# A nanobody against a bacterial SMc04008-like domain

A glutamate projects from a helix of the target, a bacterial SMc04008-like domain-containing protein. The starting nanobody meets it with a salt bridge from an arginine, a hydrogen bond from a histidine and the nonpolar surface of an isoleucine. All structures and binding effects described here are computed, not measured.

Target sequence: MVLILLRENKMSNELNKIEAAVFRRVINHFKENTEVQNIDVMETAGFCRNCLSRWYREEAKDLGIEITEDASKEIIYGMPYKEWKEKFQK

Starting nanobody: EVQLLESGGGEVQPGGSLRLSCAASGFTSSLVIDHWYRQAPGKQREWVSTILSSGSTTYAESVKGRFTISRDNAKNTLYLQMSSLRAEDTAVYYCARRFVTPAGPPVWGQGTLVTVKP

The predicted pose of the binder on its target:
């Protein structure tokens, strides 16, 4: 019983790490492809960078963590959102 | 109270290098987003670089390849390594720290002057 629960907990932690790494890879891909506009991503996939920032805040809130819109967008965009809009948004 | 103190500014010739430091005091957290900004005389403040709590870094196009942001969490210190400096890099450099939690505005340092002589 205890060894089975310890193995399940270890596997759950590793899956969380994998999923977190995939999320970071998605974010890095957007960082490397700044010419891709949010409206085009939304039209193709039904979500965009701004959706990811909102989901980040929603998931944090479920854990009792309050994150501002500005902070969540800095995380998703890798830079202040005002700067990203000025430099890359068409 | 959280305070940020920049240091390492000075005069340098074109092509030279400087390393700026930003020492943070007060509340400590690994969940921070750190930035460097700069402001040249008579200009609006310009974003330079960001480092996320994950360690991921991003740079303004004008400094990419020449500047490197880094952070030493054990020393609670943010760095900006500047190389291949140009006259247009002359500015007061500011560090800024946003805590991911609790929610709030960024804390700013006082600035350190970098002068690249023509």
């Amino acid at each position: 019983m205890v060894l089975i629960l310890l193995r399940e907990n270890k596997m759950s932690n590793e899956l969380n790490k994998i999923e977190a790494a995939v999320f970071r890879r998605v974010i890095n891909h957007f960082k490397e492809n700044t010419e891709v506009q949010n409206i085009d991503v939304m039209e193709t996939a039904g979500f965009c960078r701004n959706c990811l920032s909102r989901w980040y805040r929603e998931e944090a809130k479920d854990l009792g963590i309050e994150i501002t819109e500005d902070a969540s967008k800095e995380i998703i965009y890798g830079m202040p959102y005002k700067e990203w809009k000025e430099k890359f948004q068409k | 109270e959280v305070q940020l103190l920049e240091s390492g500014g000075g005069e340098v010739q074109p092509g030279g290098s400087l390393r700026l430091s930003c020492a943070a005091s007060g509340f400590t957290s690994s969940l921070v987003i750190d930035h460097w900004y700069r402001q040249a005389p008579g200009k609006q403040r310009e974003w330079v670089s960001t480092i996320l709590s994950s360690g991921s870094t991003t740079y303004a196009e004008s400094v990419k390849g020449r500047f490197t942001i880094s952070r030493d969490n054990a020393k609670n210190t943010l760095y900006l390594q500047m190389s291949s400096l140009r006259a247009e890099d002359t500015a007061v450099y500011y560090c800024a720290r946003r805590f991911v939690t609790p929610a709030g505005p960024p804390v700013w340092g006082q600035g350190t002057l970098v002068t690249v002589k023509p």

Numbering runs sequentially along each chain and follows no antibody scheme. The glutamate is the target's E74, and its partners are the binder's R98, H35 and I33. Each candidate makes one change to the incumbent, the best design so far, which at first is the starting nanobody.

## The surface from E74 to M79

The first candidate, T50D, replaces a CDR2 threonine that rests against the target's G78 and M79. All told, the variant is predicted to bind the target far more weakly. It has no reliable placement, so the aspartate's contacts are unknown. A carboxylate is costly to take out of water, and it probably fits this uncharged patch less well than threonine does.

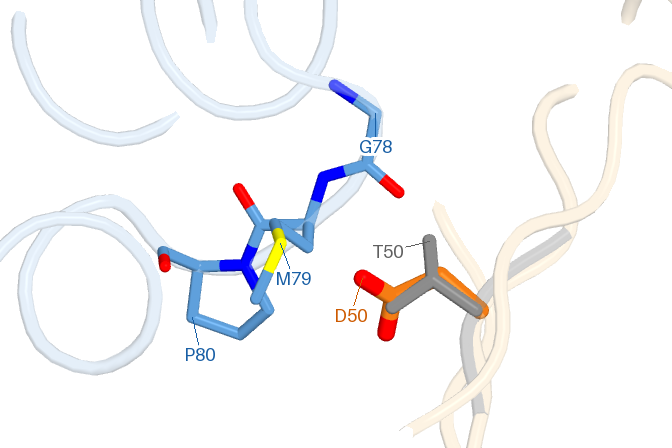
T50D is laid onto the incumbent's pose, with the old side chain gray, the new one orange and the target's G78, M79 and P80 blue. These views use one predicted model apiece and draw its polar contacts as dashes; a bond that most other predictions lack is treated as absent in the text.

I33H puts an imidazole in CDR1, where isoleucine lies against the target's E74 and I75. In this binder, the change sharply reduces predicted binding. No dependable complex emerges. Histidine can in principle hydrogen-bond to glutamate, but a flat, polar ring may be unable to reproduce the packing of a branched hydrocarbon.

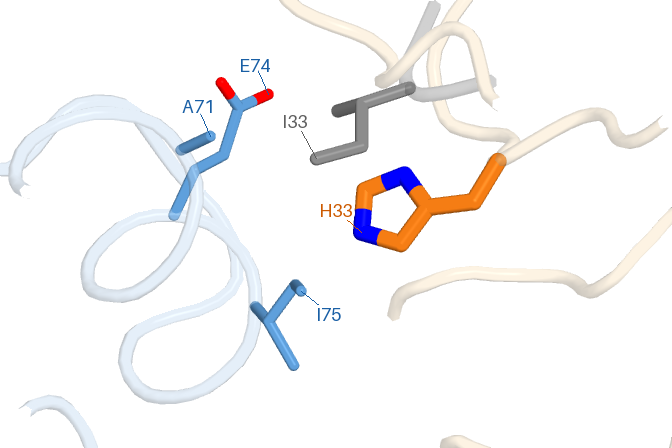
I33H is shown beside the target's A71, E74 and I75.

## CDR3 near T68

G104E adds an acidic side chain to a CDR3 glycine that only grazes the target's T68. Carrying G104E, the binder forms a modelled interaction that is much weaker than the incumbent's. Its position on the target is uncertain. So faint an original contact does not explain the loss, which may instead reflect a change in the shape of the loop.

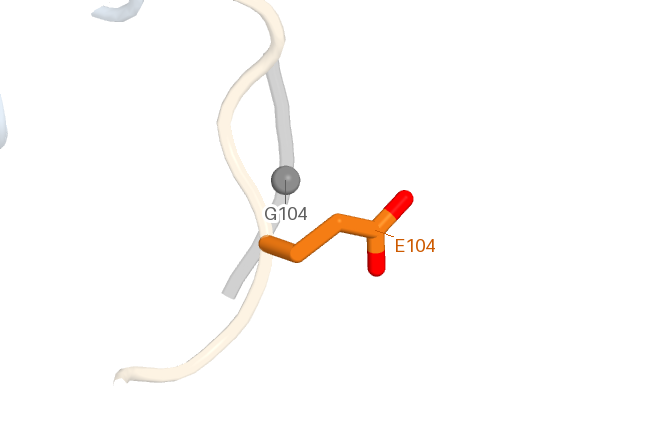
G104E is shown with no target residue near enough to draw.

G104N gives the same glycine, at the fringe of the target's T68, a neutral amide. If G104N goes ahead, the incumbent is expected to remain by far the better binder. Again the complex is poorly defined. Charge cannot account for both results, which suggests that the loop needs the small size or backbone freedom of glycine.

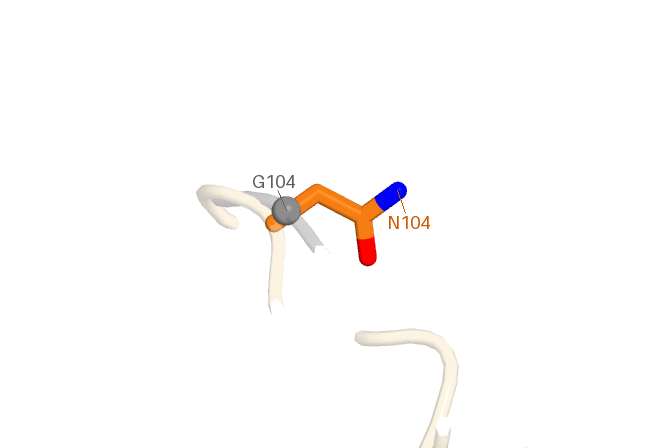
G104N is laid onto the incumbent's pose, with no target residue in drawing range.

## CDR1 and CDR2 around I75 and G78

T50A trims the binder threonine that contacts the target's G78 and M79 to a methyl side chain. All told, the T50A variant binds far more weakly in the prediction. No trustworthy contacts can be read from it. Since both alanine and aspartate fall short, the position probably depends on threonine's branched shape, its hydroxyl or both.

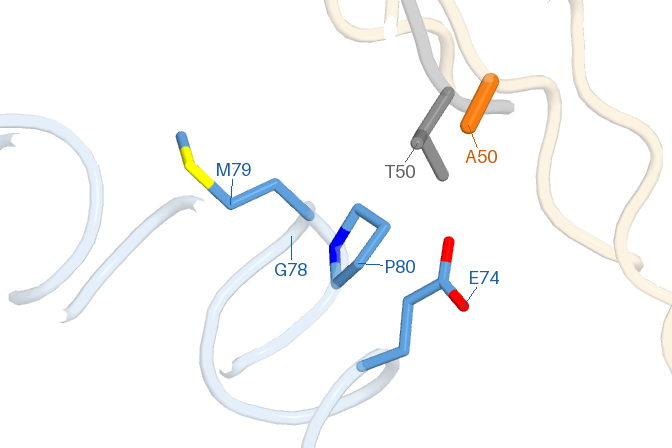
T50A is shown with the target's E74, G78, M79 and P80.

I33L moves the branch point of the binder side chain that meets the target's E74 and I75. In this binder, I33L greatly reduces computed binding. The leucine cannot be placed with confidence. The two residues are isomers, so bulk and hydrophobicity appear insufficient here, and the branch close to the backbone may be what counts.

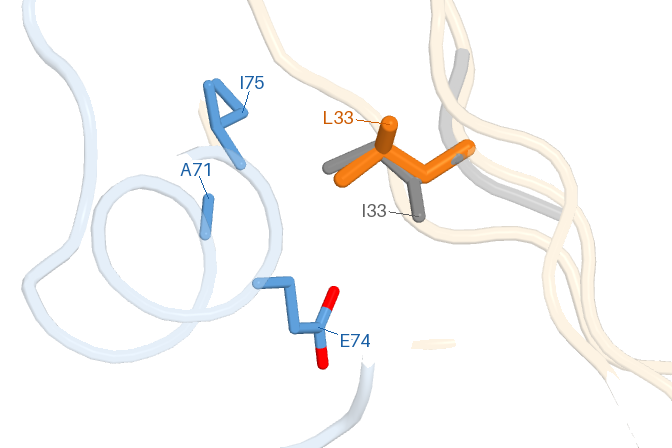
I33L is overlaid on the incumbent's pose beside the target's A71, E74 and I75.

L52R brings a long, cationic side chain into CDR2, replacing a leucine that covers the target's I75 and G78. Carrying L52R, the binder is predicted to interact with the target far more weakly than the incumbent does. No convincing bound arrangement results. A likely cause is the loss of a fitted nonpolar contact, at a spot where neither partner offers a countercharge.

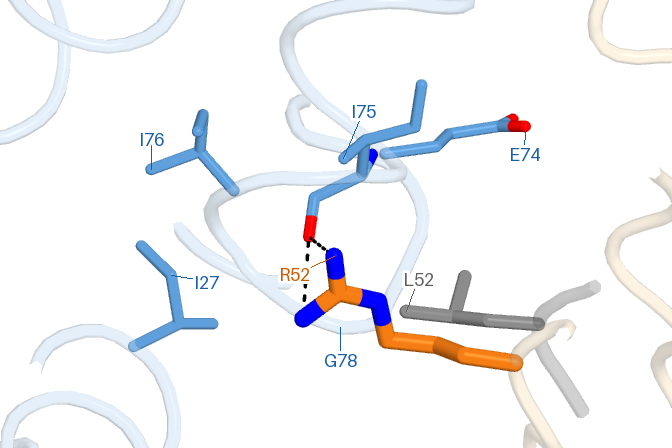
L52R is shown among the target's I27, E74, I75, I76 and G78.

## CDR2 between K31 and G78

T57D places a carboxylate at a CDR2 position whose threonine only brushes the target's K31. If T57D goes ahead, the incumbent is predicted to be much the better binder. The model is too uncertain to show any salt bridge, and the slight original contact leaves the loss unexplained. A nearby lysine does not by itself make an acidic residue useful.

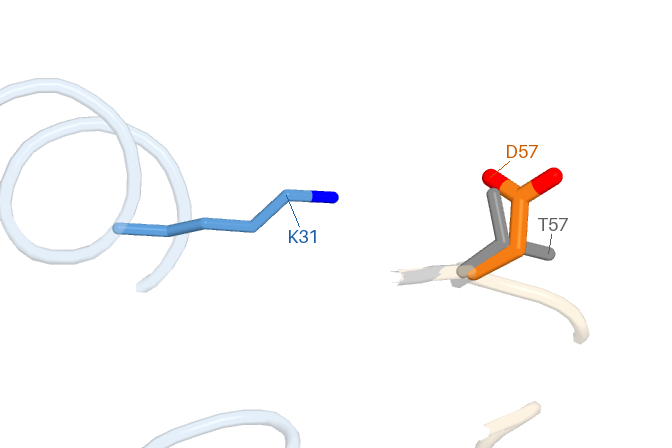
T57D is laid onto the incumbent's pose near the target's K31.

L52V shortens the binder leucine that sits on the target's I75 and G78. All told, the L52V variant is computed to bind much more weakly. Its contacts are unresolved, but valine may simply fail to reach. Together with the arginine result, this points to a need for leucine's particular length and shape.

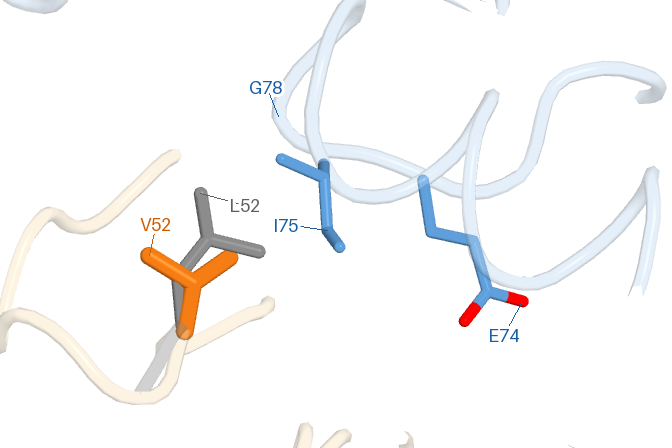
L52V is overlaid on the incumbent's pose with the target's E74, I75 and G78.

T57A removes the hydroxyl and the branch from the binder threonine at the edge of the target's K31. In this binder, T57A reduces predicted binding, though less severely than T57D. It too lacks a well-defined complex. Threonine favors an extended backbone more than alanine or aspartate does, so its role may be to support the local shape of CDR2.

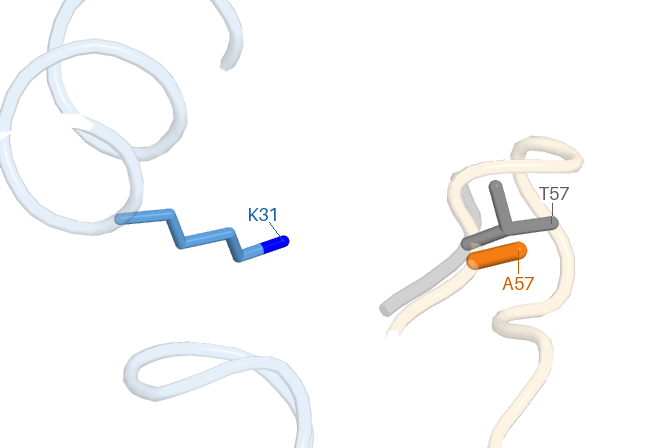
T57A is shown next to the target's K31.

## Hydrogen bonds and packing at E74 and G78

H35I replaces a CDR1 histidine that hydrogen-bonds to the target's E74 and lies against both E74 and P80. Carrying H35I, the binder forms a predicted interaction that is weaker than the incumbent's. The new side chain's location is in doubt. Wherever it sits, it cannot form a hydrogen bond, and depriving the glutamate of that partner plausibly explains the decline.

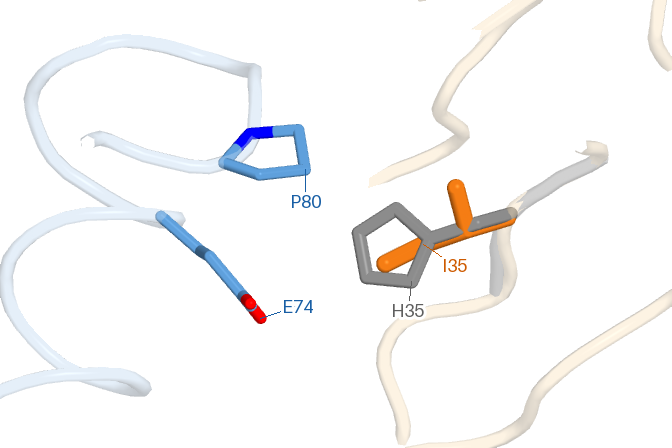
H35I is laid onto the incumbent's pose beside the target's E74 and P80.

T58I alters a CDR2 threonine that hydrogen-bonds to the backbone of the target's G78. If T58I goes ahead, the incumbent is expected to be the better binder by a wide margin. The variant finds no clear seat on the target. Isoleucine keeps the branching but lacks the hydroxyl, which suggests that the hydrogen bond matters, although the added bulk could also contribute.

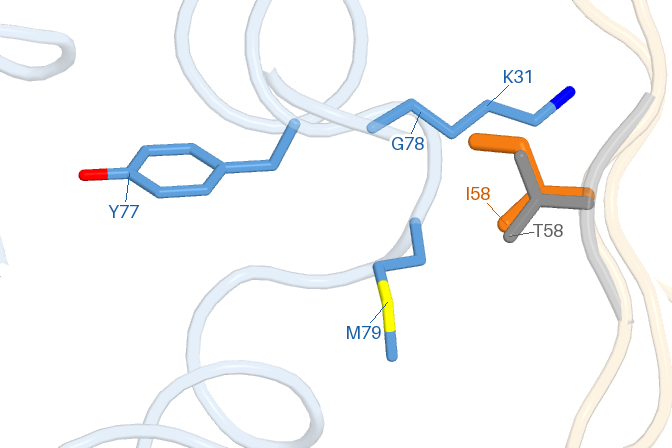
T58I is overlaid on the incumbent's pose with the target's K31, Y77, G78 and M79.

I33Y sets a large aromatic ring where the binder's isoleucine touches the target's E74 and I75. All told, the I33Y variant is modelled as binding far more weakly, and the starting nanobody remains the incumbent. The tyrosine's contacts cannot be assigned. With histidine, leucine and tyrosine all disfavored, the simplest inference is a space closely matched to isoleucine.

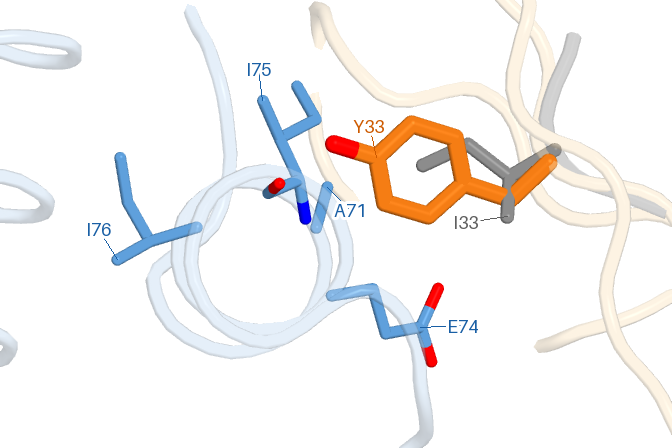
I33Y is laid onto the incumbent's pose beside the target's A71, E74, I75 and I76.

## CDR3 along I65 and I67

T101Y enlarges a CDR3 threonine that leans on I65 in a target loop. In this binder, T101Y boosts predicted binding, and the candidate becomes the incumbent. The tyrosine keeps the contact with I65, while the binder's neighboring V100 now also reaches the target's I75. The ring probably offers I65 a broader surface and may settle CDR3 closer to the helix.

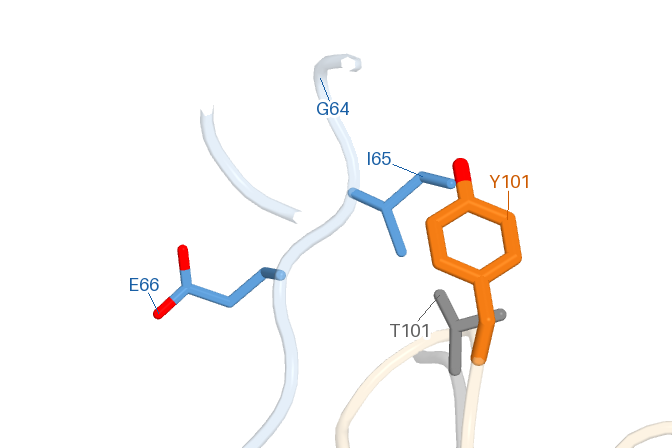
T101Y is shown with the target's G64, I65 and E66.

V100I, made with Y101 in place, adds a carbon to the binder valine that touches the target's I67 and I75. Carrying V100I, the binder forms a computed interaction that roughly matches the incumbent's, and valine is retained. Isoleucine still meets I67 but no longer I75. The position seems to tolerate the extra bulk without making use of it.

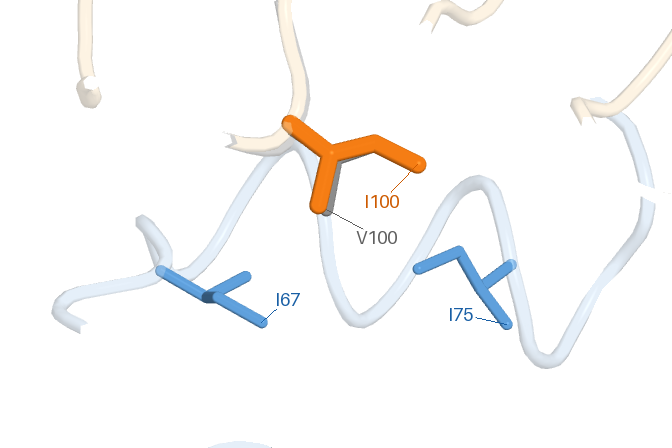
V100I is shown with the target's I67 and I75.

## The helical surface at R24, I27 and I75

S54W introduces an indole in place of a CDR2 serine that has no lasting contact with the target. If S54W goes ahead, the incumbent is predicted to be far outperformed as a binder, so the change is carried forward alongside T101Y. The tryptophan lies against the target's R24, I27 and I75, and the binder's L52 regains the contact with the target's G78 seen in the starting design. The gain probably comes from covering surface that serine cannot reach. An indole suits such a patch because it can pack against both isoleucines and arginine.

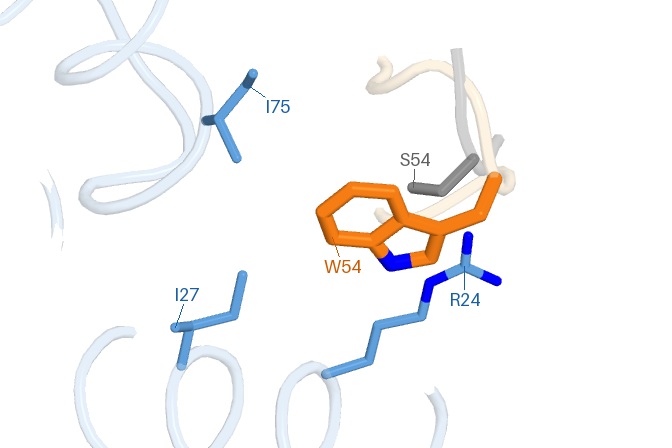
S54W is shown with the target's R24, I27 and I75.

## CDR3 at A71 and E74

R98E reverses the charge of the CDR3 arginine that contacts the target's A71 and E74 and forms a salt bridge with the latter. All told, the R98E variant is predicted to bind far more weakly than the incumbent, and arginine stays. No reliable complex is obtained. The change likely trades an attraction to E74 for repulsion between carboxylates, while also giving up the packing of the longer side chain.

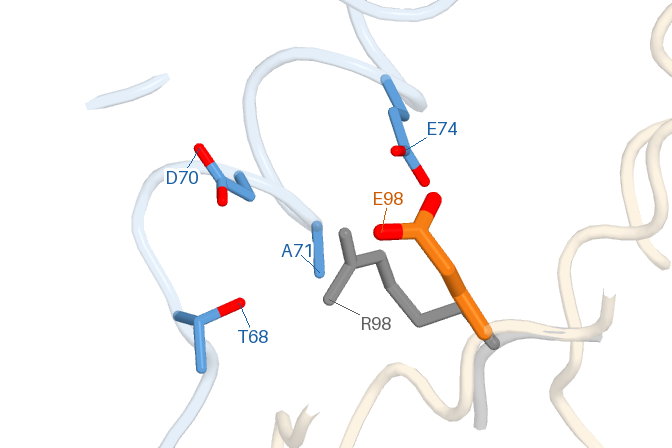
R98E is overlaid on the incumbent's pose with the target's T68, D70, A71 and E74.

## The whole interface

The best design overall carries S54W/T101Y and is predicted to bind far more strongly than the starting nanobody.

Final nanobody: EVQLLESGGGEVQPGGSLRLSCAASGFTSSLVIDHWYRQAPGKQREWVSTILSWGSTTYAESVKGRFTISRDNAKNTLYLQMSSLRAEDTAVYYCARRFVYPAGPPVWGQGTLVTVKP

Its interface is modelled with moderate confidence. The original contacts around the target's E74 persist, and the binder's framework residue W47 still rests on the target's M79, P80 and E83. The target's K31 forms hydrogen bonds with the binder's S56 and the backbone of T57, and also touches T58, although these contacts cannot be credited to either change alone.

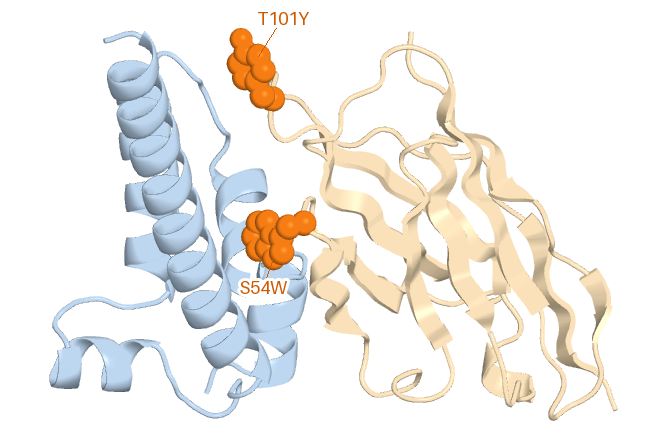
The final complex is shown with the target pale blue, the binder pale orange and the changed side chains, W54 and Y101, as orange spheres.

## What the site asks of a binder

The predictions favor a binder that surrounds the target's E74 with a positive charge at position 98, a hydrogen-bonding histidine at 35 and isoleucine at 33. Across the target's I75, G78 and M79, they favor leucine at binder position 52 and threonines at 50 and 58, the latter bonded to the target backbone. Large aromatic side chains are favored at the margins of this core, most of all tryptophan at 54, against the target's R24, I27 and I75, and also tyrosine at 101, against I65. Valine and isoleucine serve about equally at binder position 100.

The predictions disfavor reshaping the core, even by changes as mild as I33L, L52V or T50A. They also argue against acidic residues at binder positions 50, 57, 98 and 104, and against arginine at 52. The binder's G104 and T57 are best kept despite their faint initial contacts. The computed gains come from leaving the fitted center intact and extending aromatic packing beside it.